A nanobody against a DUF2695 domain-containing protein

The target was a DUF2695 domain-containing protein from Acidobacteriaceae: MAKDFDFDQFVEDIAPDVMAVLERQNFFSQLETEIYPTGKMEESRCIHDFSVSLRLLTNLGHDKDAQEDVLSVLRSKGGFCDCEAVLNAAPESEVRKAYWMAEHAKLQIKSS

The starting nanobody was: EVQLVESGGGLVQAGGSLRLSCVASGITSSLGRMAWYRQPPGNERDWVATITPFGTTYADSVKGRFTVSRDNAKNTLYLQMNSLEPEDTATYYCWDRKRNIWGQGTLVTVSS

Folding the sequences together gives this model.
Amino acid sequence: MAKDFDFDQFVEDIAPDVMAVLERQNFFSQLETEIYPTGKMEESRCIHDFSVSLRLLTNLGHDKDAQEDVLSVLRSKGGFCDCEAVLNAAPESEVRKAYWMAEHAKLQIKSS
Amino acid sequence: EVQLVESGGGLVQAGGSLRLSCVASGITSSLGRMAWYRQPPGNERDWVATITPFGTTYADSVKGRFTVSRDNAKNTLYLQMNSLEPEDTATYYCWDRKRNIWGQGTLVTVSS
């Protein structure tokens, strides 16, 4: 009968609101600019943690408690570091779009 | 020092409604994660609902029947409980994640 706190369900329930706040604050575009200043996926400045994300969230007025909830949502969308937050969790990413366009062009050349 | 005080518990017939309050004294900072838990007689404390600045989430057993809300002007967290059932009988506690503090609890008894 006892029901423990369901962390996965909690993250799922808050994710839409977390993402909406981050979009309104331009979080993902700021992160992308810092991590991919040249716009090329192979030239990432990510050091395989959330150091840039956390600094941006602090600057946007989120305390540590809120930051932990944001990171949980990012992880649920495949973002386990700054670069993955851009490539996997962000709704839109110029670097991701550019990569897909380049890969599509390669496939067109190969198939001709 | 922050203290949490619950009130609003009592005896109610099955199918009835109650609204619980949790007054937080000494809170002067940003909204954080707060939650309602309940402890049925002779059992462990079960999670009921969580509210954050981003949104709310509920245990499956209360979803659709219970609603959490917050009045920031009064530093008060509410739990609206509708369609009460005998299985909802418990002492209800509010919890502040940031400080890991609990209220004293308020007893809800639902009779058949």

The site combined the target's N-terminal loop with a mostly helical surface. It offered the aromatic rings of F5 and F10, a largely nonpolar patch around V18, V21, A66 and V70, and the acidic side chains of D13, D63, D65, E68 and D69. The nanobody met it with R33 in CDR1, framework W47, T50, T52, F54 and T57 in CDR2, and R97 and K98 in CDR3. Numbering is sequential along each chain rather than by an antibody scheme.

All structures and binding effects were computed with a model, and none was measured. Each design was made from, and compared with, the best one so far, called the parent.

The first swap, R97Y in CDR3, was computed to be unfavorable. The arginine had lain against target D65 and formed salt bridges with D65, E68 and D69, whereas the tyrosine variant could not be placed reliably. A neutral ring was probably a poor substitute for a positive charge among these carboxylates.

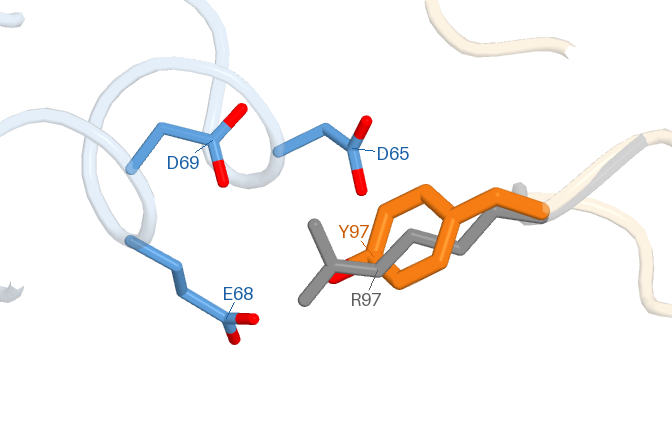
R97Y laid onto the parent's pose near target D65, E68 and D69, with the old side chain gray, the new one orange and target residues blue. Each close-up shows one of several predicted models, with close polar atoms joined by dashes; the text counts only contacts that most of the models share.

Next door, K98I gave a poorer predicted binder. The lysine had paired with target D63, and its replacement left the binding geometry uncertain. Isoleucine cannot form a salt bridge, which suggested that charge mattered here too.

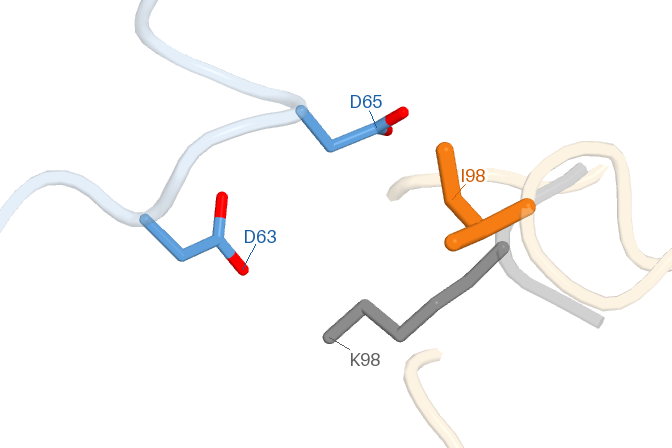
K98I laid onto the parent's pose, with target D63 and D65.

A design combining S29F and S30N in CDR1 with T52N in CDR2 ranked lower. In the parent, S29 had no consistent partner, S30 grazed target D63, and T52 rested on target F10. No dependable pose emerged. Asparagine may have suited the ring less well than threonine with its methyl group, but the swaps could not be separated.

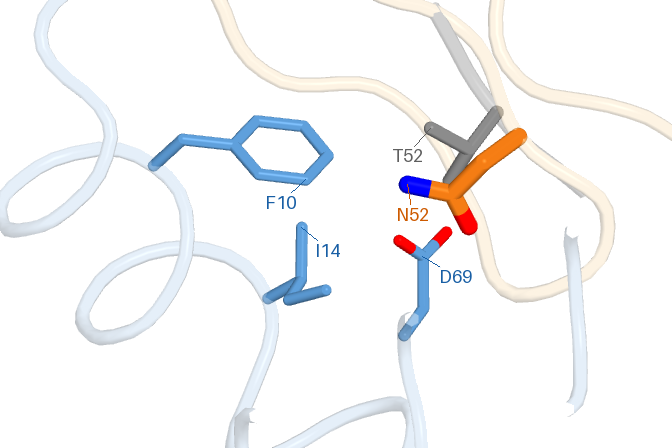
T52N with target F10, I14 and D69.

The predicted effect of G32K in CDR1 was negative. The glycine had only brushed target D65, and the model could not settle the lysine variant on the target. Despite the complementary charge, the loop may have lacked room for a long side chain or needed glycine's backbone freedom.

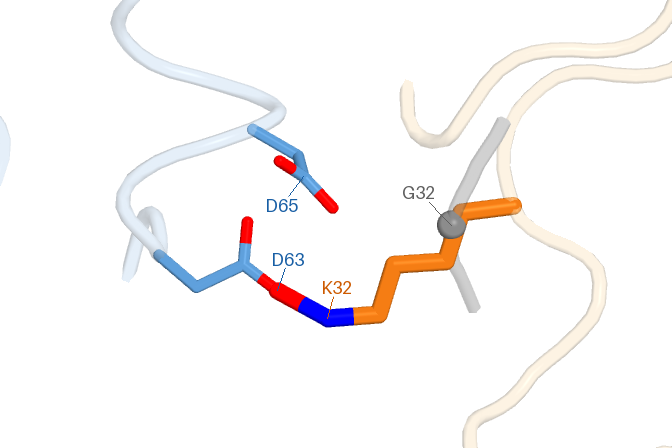
G32K beside target D63 and D65.

Together, S30N, T57S and K98R were predicted to be beneficial, and this design became the parent. N30 gave up the serine's faint contact with target D63. S57 kept the threonine's packing against target F10 and D13 and its hydrogen bond to D13. R98 formed salt bridges to target D65 as well as D63, and framework D46 gained contact with target K3. Arginine's broad guanidinium group, able to span neighboring carboxylates, was a plausible source of the gain, though it was never tested alone.

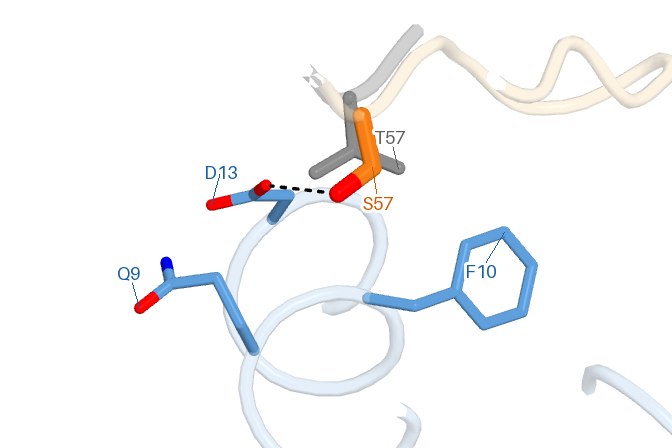
T57S with target Q9, F10 and D13.

Adding P53V in CDR2 and N100K in CDR3 produced a better predicted binder, and both swaps were carried forward. V53 just reached target A66, where proline had made no lasting contact, while position 100 had no stable partner before or after. Binder R97 also lost its salt bridge to target D65, so the contacts did not readily explain the improvement.

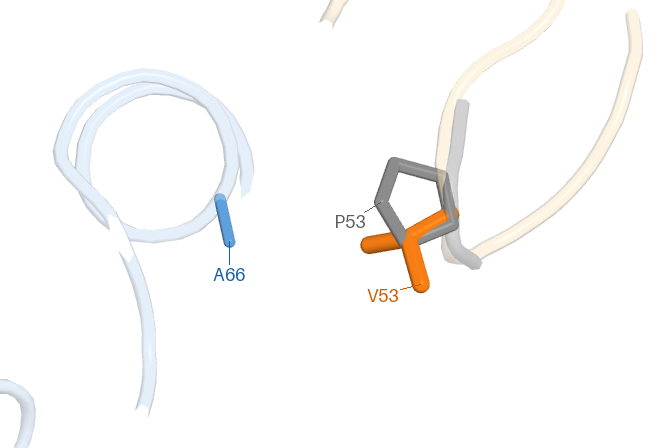
P53V next to target A66.

The combination of G32S, T50M and Y58I ranked far lower. Locally little changed: S32 still skimmed target D65, M50 sat against target F5 and F10 as T50 had, and I58 added a glancing contact with target Q9 to the one with D13. Elsewhere, however, binder R33 came off target F10, W47 lost its backbone hydrogen bond to target K3, and R97 lost its salt bridge to target E68. The swaps together seemed to have shifted how the nanobody sat.

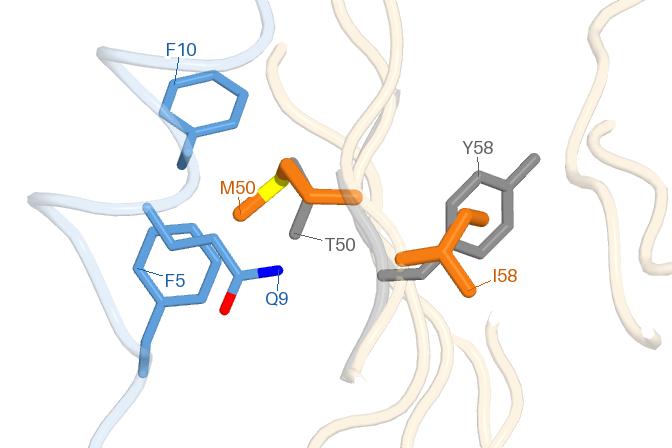
T50M and Y58I with target F5, Q9 and F10.

A design carrying T50K, F54Q and R97K was computed to be strongly unfavorable. In the parent, T50 lay against target F5 and F10, F54 nestled among target V18, V21, H62, A66, D69 and V70, and R97 paired with target E68. The variant had no trustworthy placement. Putting charged or polar groups against both nonpolar patches was probably costly, although no single swap could be blamed.

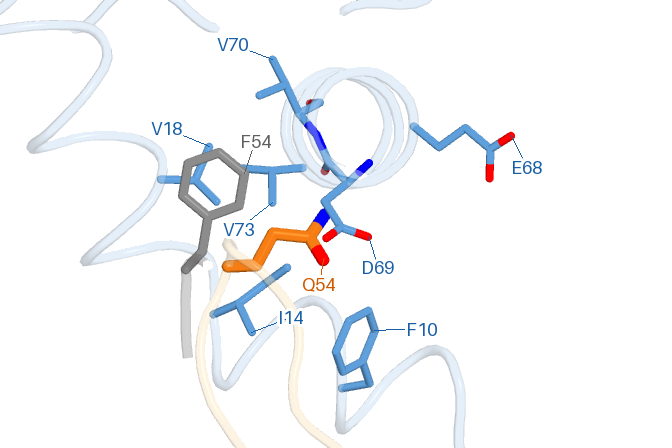
F54Q laid onto the parent's pose, with target F10, I14, V18, E68, D69, V70 and V73.

R97Y, now tried on the current parent, was again predicted to be deleterious. This time the complex could be modelled, and it showed the salt bridge to target E68 exchanged for a marginal contact with target F5. The ring apparently found too little packing to repay the lost charge.

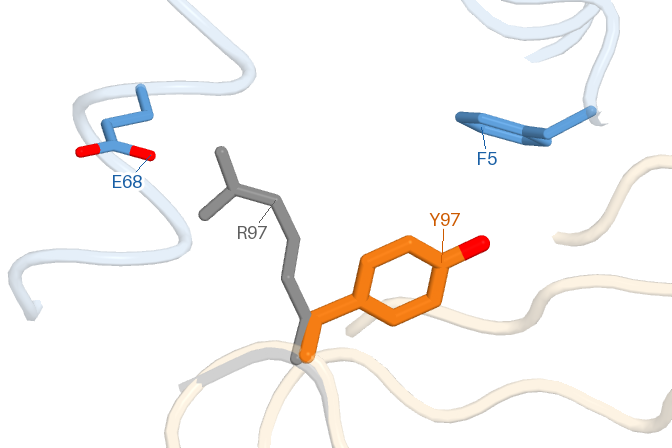
R97Y with target F5 and E68.

The single CDR1 swap R33I made a much poorer predicted binder. R33 had packed against target F10, made a backbone hydrogen bond with D65 and formed a salt bridge with D69. With isoleucine, the model found no convincing arrangement. Arginine likely suited this spot because it could lie along an aromatic ring and still deliver a charge to the acid beyond.

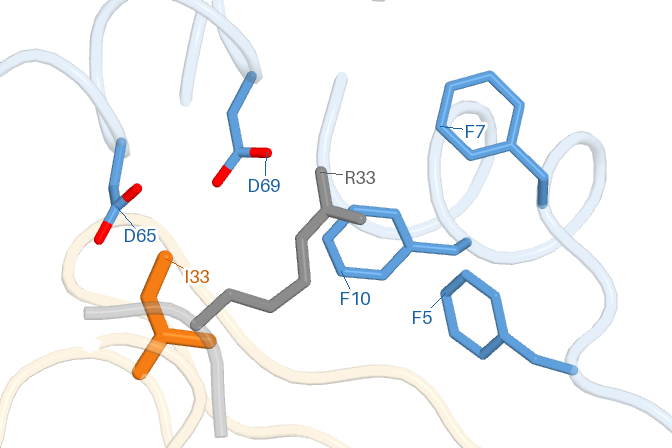
R33I with target F5, F7, F10, D65 and D69.

On its own, T50I ranked lower. Isoleucine retained the threonine's contacts with target F5 and F10, but nearby binder T52 lost its hydrogen bond to target D69. A greasier side chain did not help beside these rings, perhaps because its extra bulk disturbed the neighboring fit.

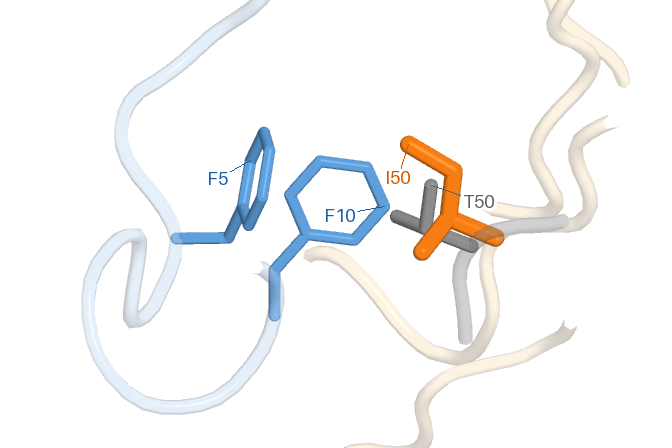
T50I against target F5 and F10.

For G32K, T56I and S57R together, the predicted effect was strongly negative. G32 had lightly touched target D65, and T56 target D13 and I14, while S57 had packed on target F10 and D13 and hydrogen bonded to the latter. The variant's pose was unresolved. G32K had already ranked lower alone on the starting design, and larger side chains in CDR2 may have added crowding.

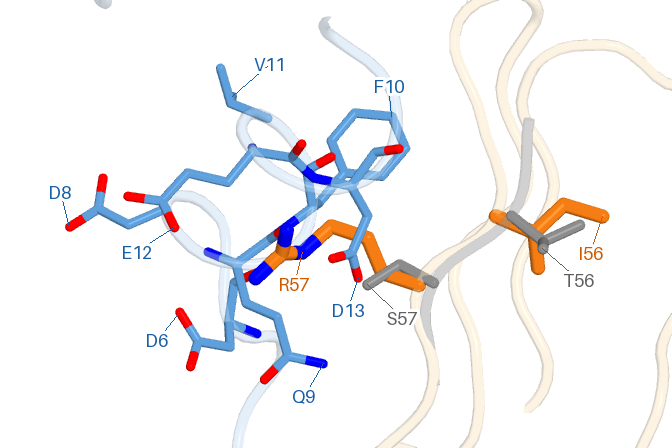
S57R and T56I laid onto the parent's pose, with target D6, D8, Q9, F10, V11, E12 and D13.

F54L in CDR2 was predicted to be highly deleterious. Leucine held on to target V18 and A66 but lost the phenylalanine's contacts with V21, H62, D69 and V70. Binder T50 also slipped off target F5, and framework D46 came near the like charge of target D4. Hydrophobicity alone seemed insufficient, with the patch calling for the reach and flat face of a ring.

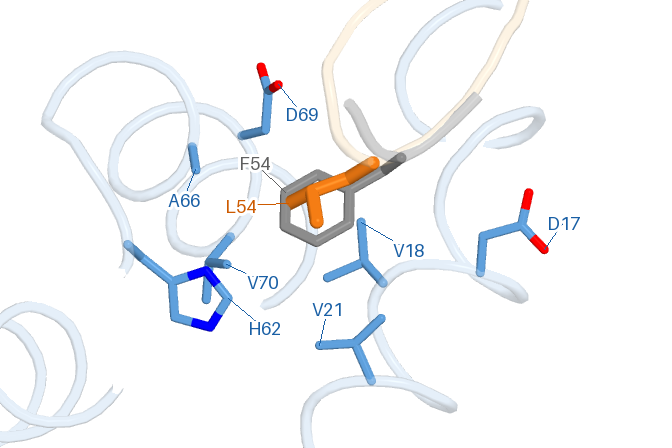
F54L with target D17, V18, V21, H62, A66, D69 and V70.

Changing CDR2 with T50I, T52K and F54I gave a far poorer predicted binder. The swaps replaced the threonine on target F5 and F10, the threonine that touched target F10 and hydrogen bonded to D69, and the ring in the nonpolar patch. No reliable complex was obtained. Given the F54L result, losing the ring probably contributed, and T50I had already been unfavorable alone.

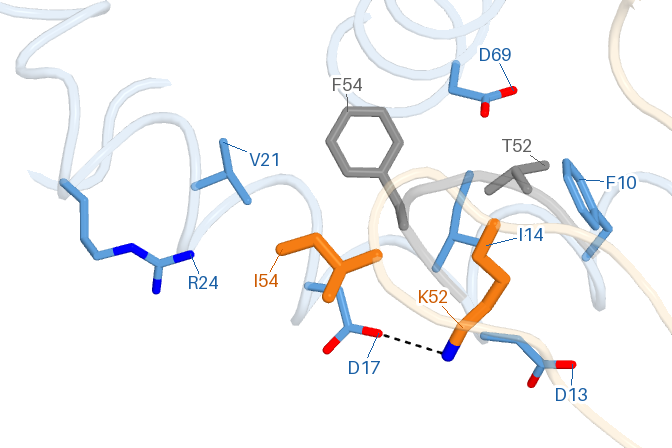
F54I and T52K with target F10, D13, I14, D17, V21, R24 and D69.

The pair S57T and R97K was computed to be unfavorable. The restored threonine kept the serine's interactions with target F10 and D13 and added packing on Q9, while K97 made only a fleeting contact with target E68. The lost salt bridge was a plausible cause, although the design did not isolate it.

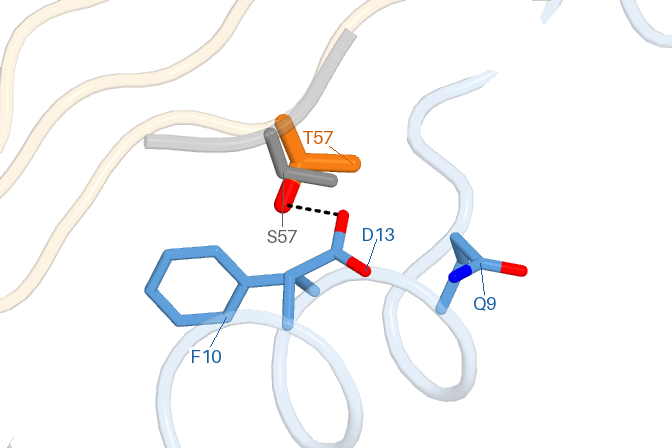
S57T with target Q9, F10 and D13.

With T52I, Y58H and R97K, the design ranked below the parent. I52 kept the packing on target F10 and D69 and reached I14, but had no hydroxyl to bond with D69. H58, like the tyrosine, only grazed target D13, and here K97 preserved the salt bridge to target E68. Binder K63 gained a salt bridge to target D13, while T50 lost contact with target F5. The new contacts may not have made up for the losses at binder positions 50 and 52.

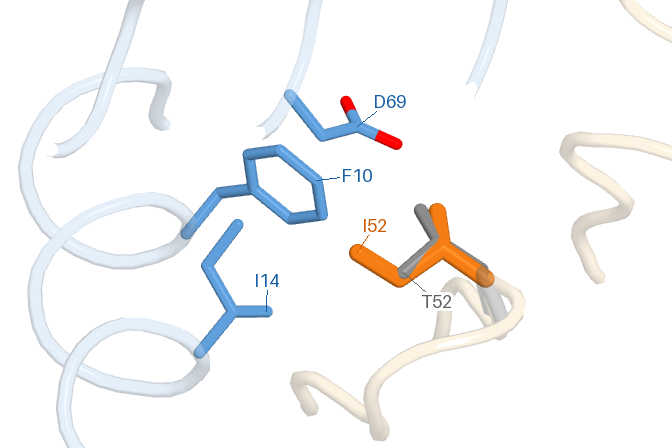
T52I with target F10, I14 and D69.

T56A in CDR2 was computed to be favorable and was kept. Alanine, like threonine, lay at the very edge of target D13 and I14, so these contacts offered no clear reason for the gain.

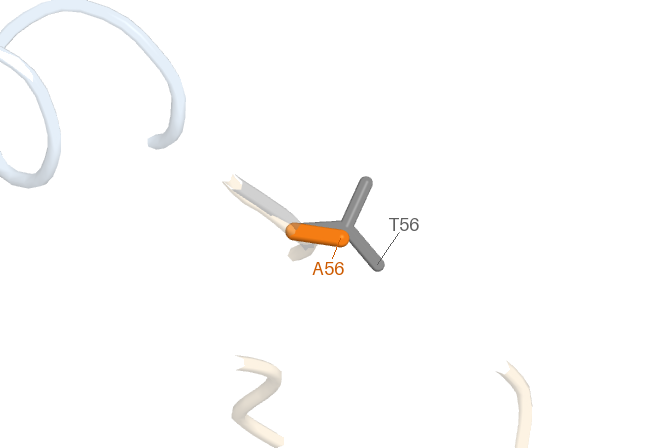
T56A, with no target residue close enough to be drawn.

That design was the best overall. It carried S30N, P53V, T56A, T57S, K98R and N100K and ranked far higher than the start, with moderate confidence in its predicted interface.

Its sequence was: EVQLVESGGGLVQAGGSLRLSCVASGITSNLGRMAWYRQPPGNERDWVATITVFGASYADSVKGRFTVSRDNAKNTLYLQMNSLEPEDTATYYCWDRRRKIWGQGTLVTVSS

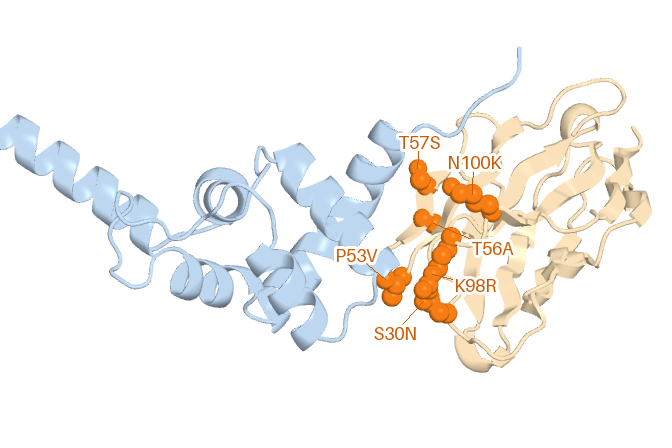
The whole final complex, with the target pale blue, the binder pale orange and side chains that differ from the start as orange spheres.

Against this target, the predictions favored a close-fitting CDR2 flanked by arginines. The clearest preferences were for phenylalanine at binder position 54, covering the patch around target V18, V21, A66 and V70, and arginine at 33, spanning target F10 and D69. Small hydroxyl-bearing residues suited the surface around target F10: binder T50 also touched target F5, while T52 and S57 hydrogen bonded to target D69 and D13, respectively. In CDR3, the favored design had R97 paired with target E68 and R98 resting against target D65, although the earlier R98 salt bridges were absent from the final model. Framework D46 and W47 held the target's N-terminal loop from K3 to F5, but were never varied.

The predictions disfavored losing the ring at binder position 54, removing the positive charge at 33, 97 or 98, and enlarging G32 or T50. Designs with bulkier residues at 52 or 57 also ranked lower, though always alongside other swaps. Acidic as the site was, added positive charge was no general remedy: the modelled interface favored keeping it where it already met a carboxylate, with small side chains around the aromatic anchor.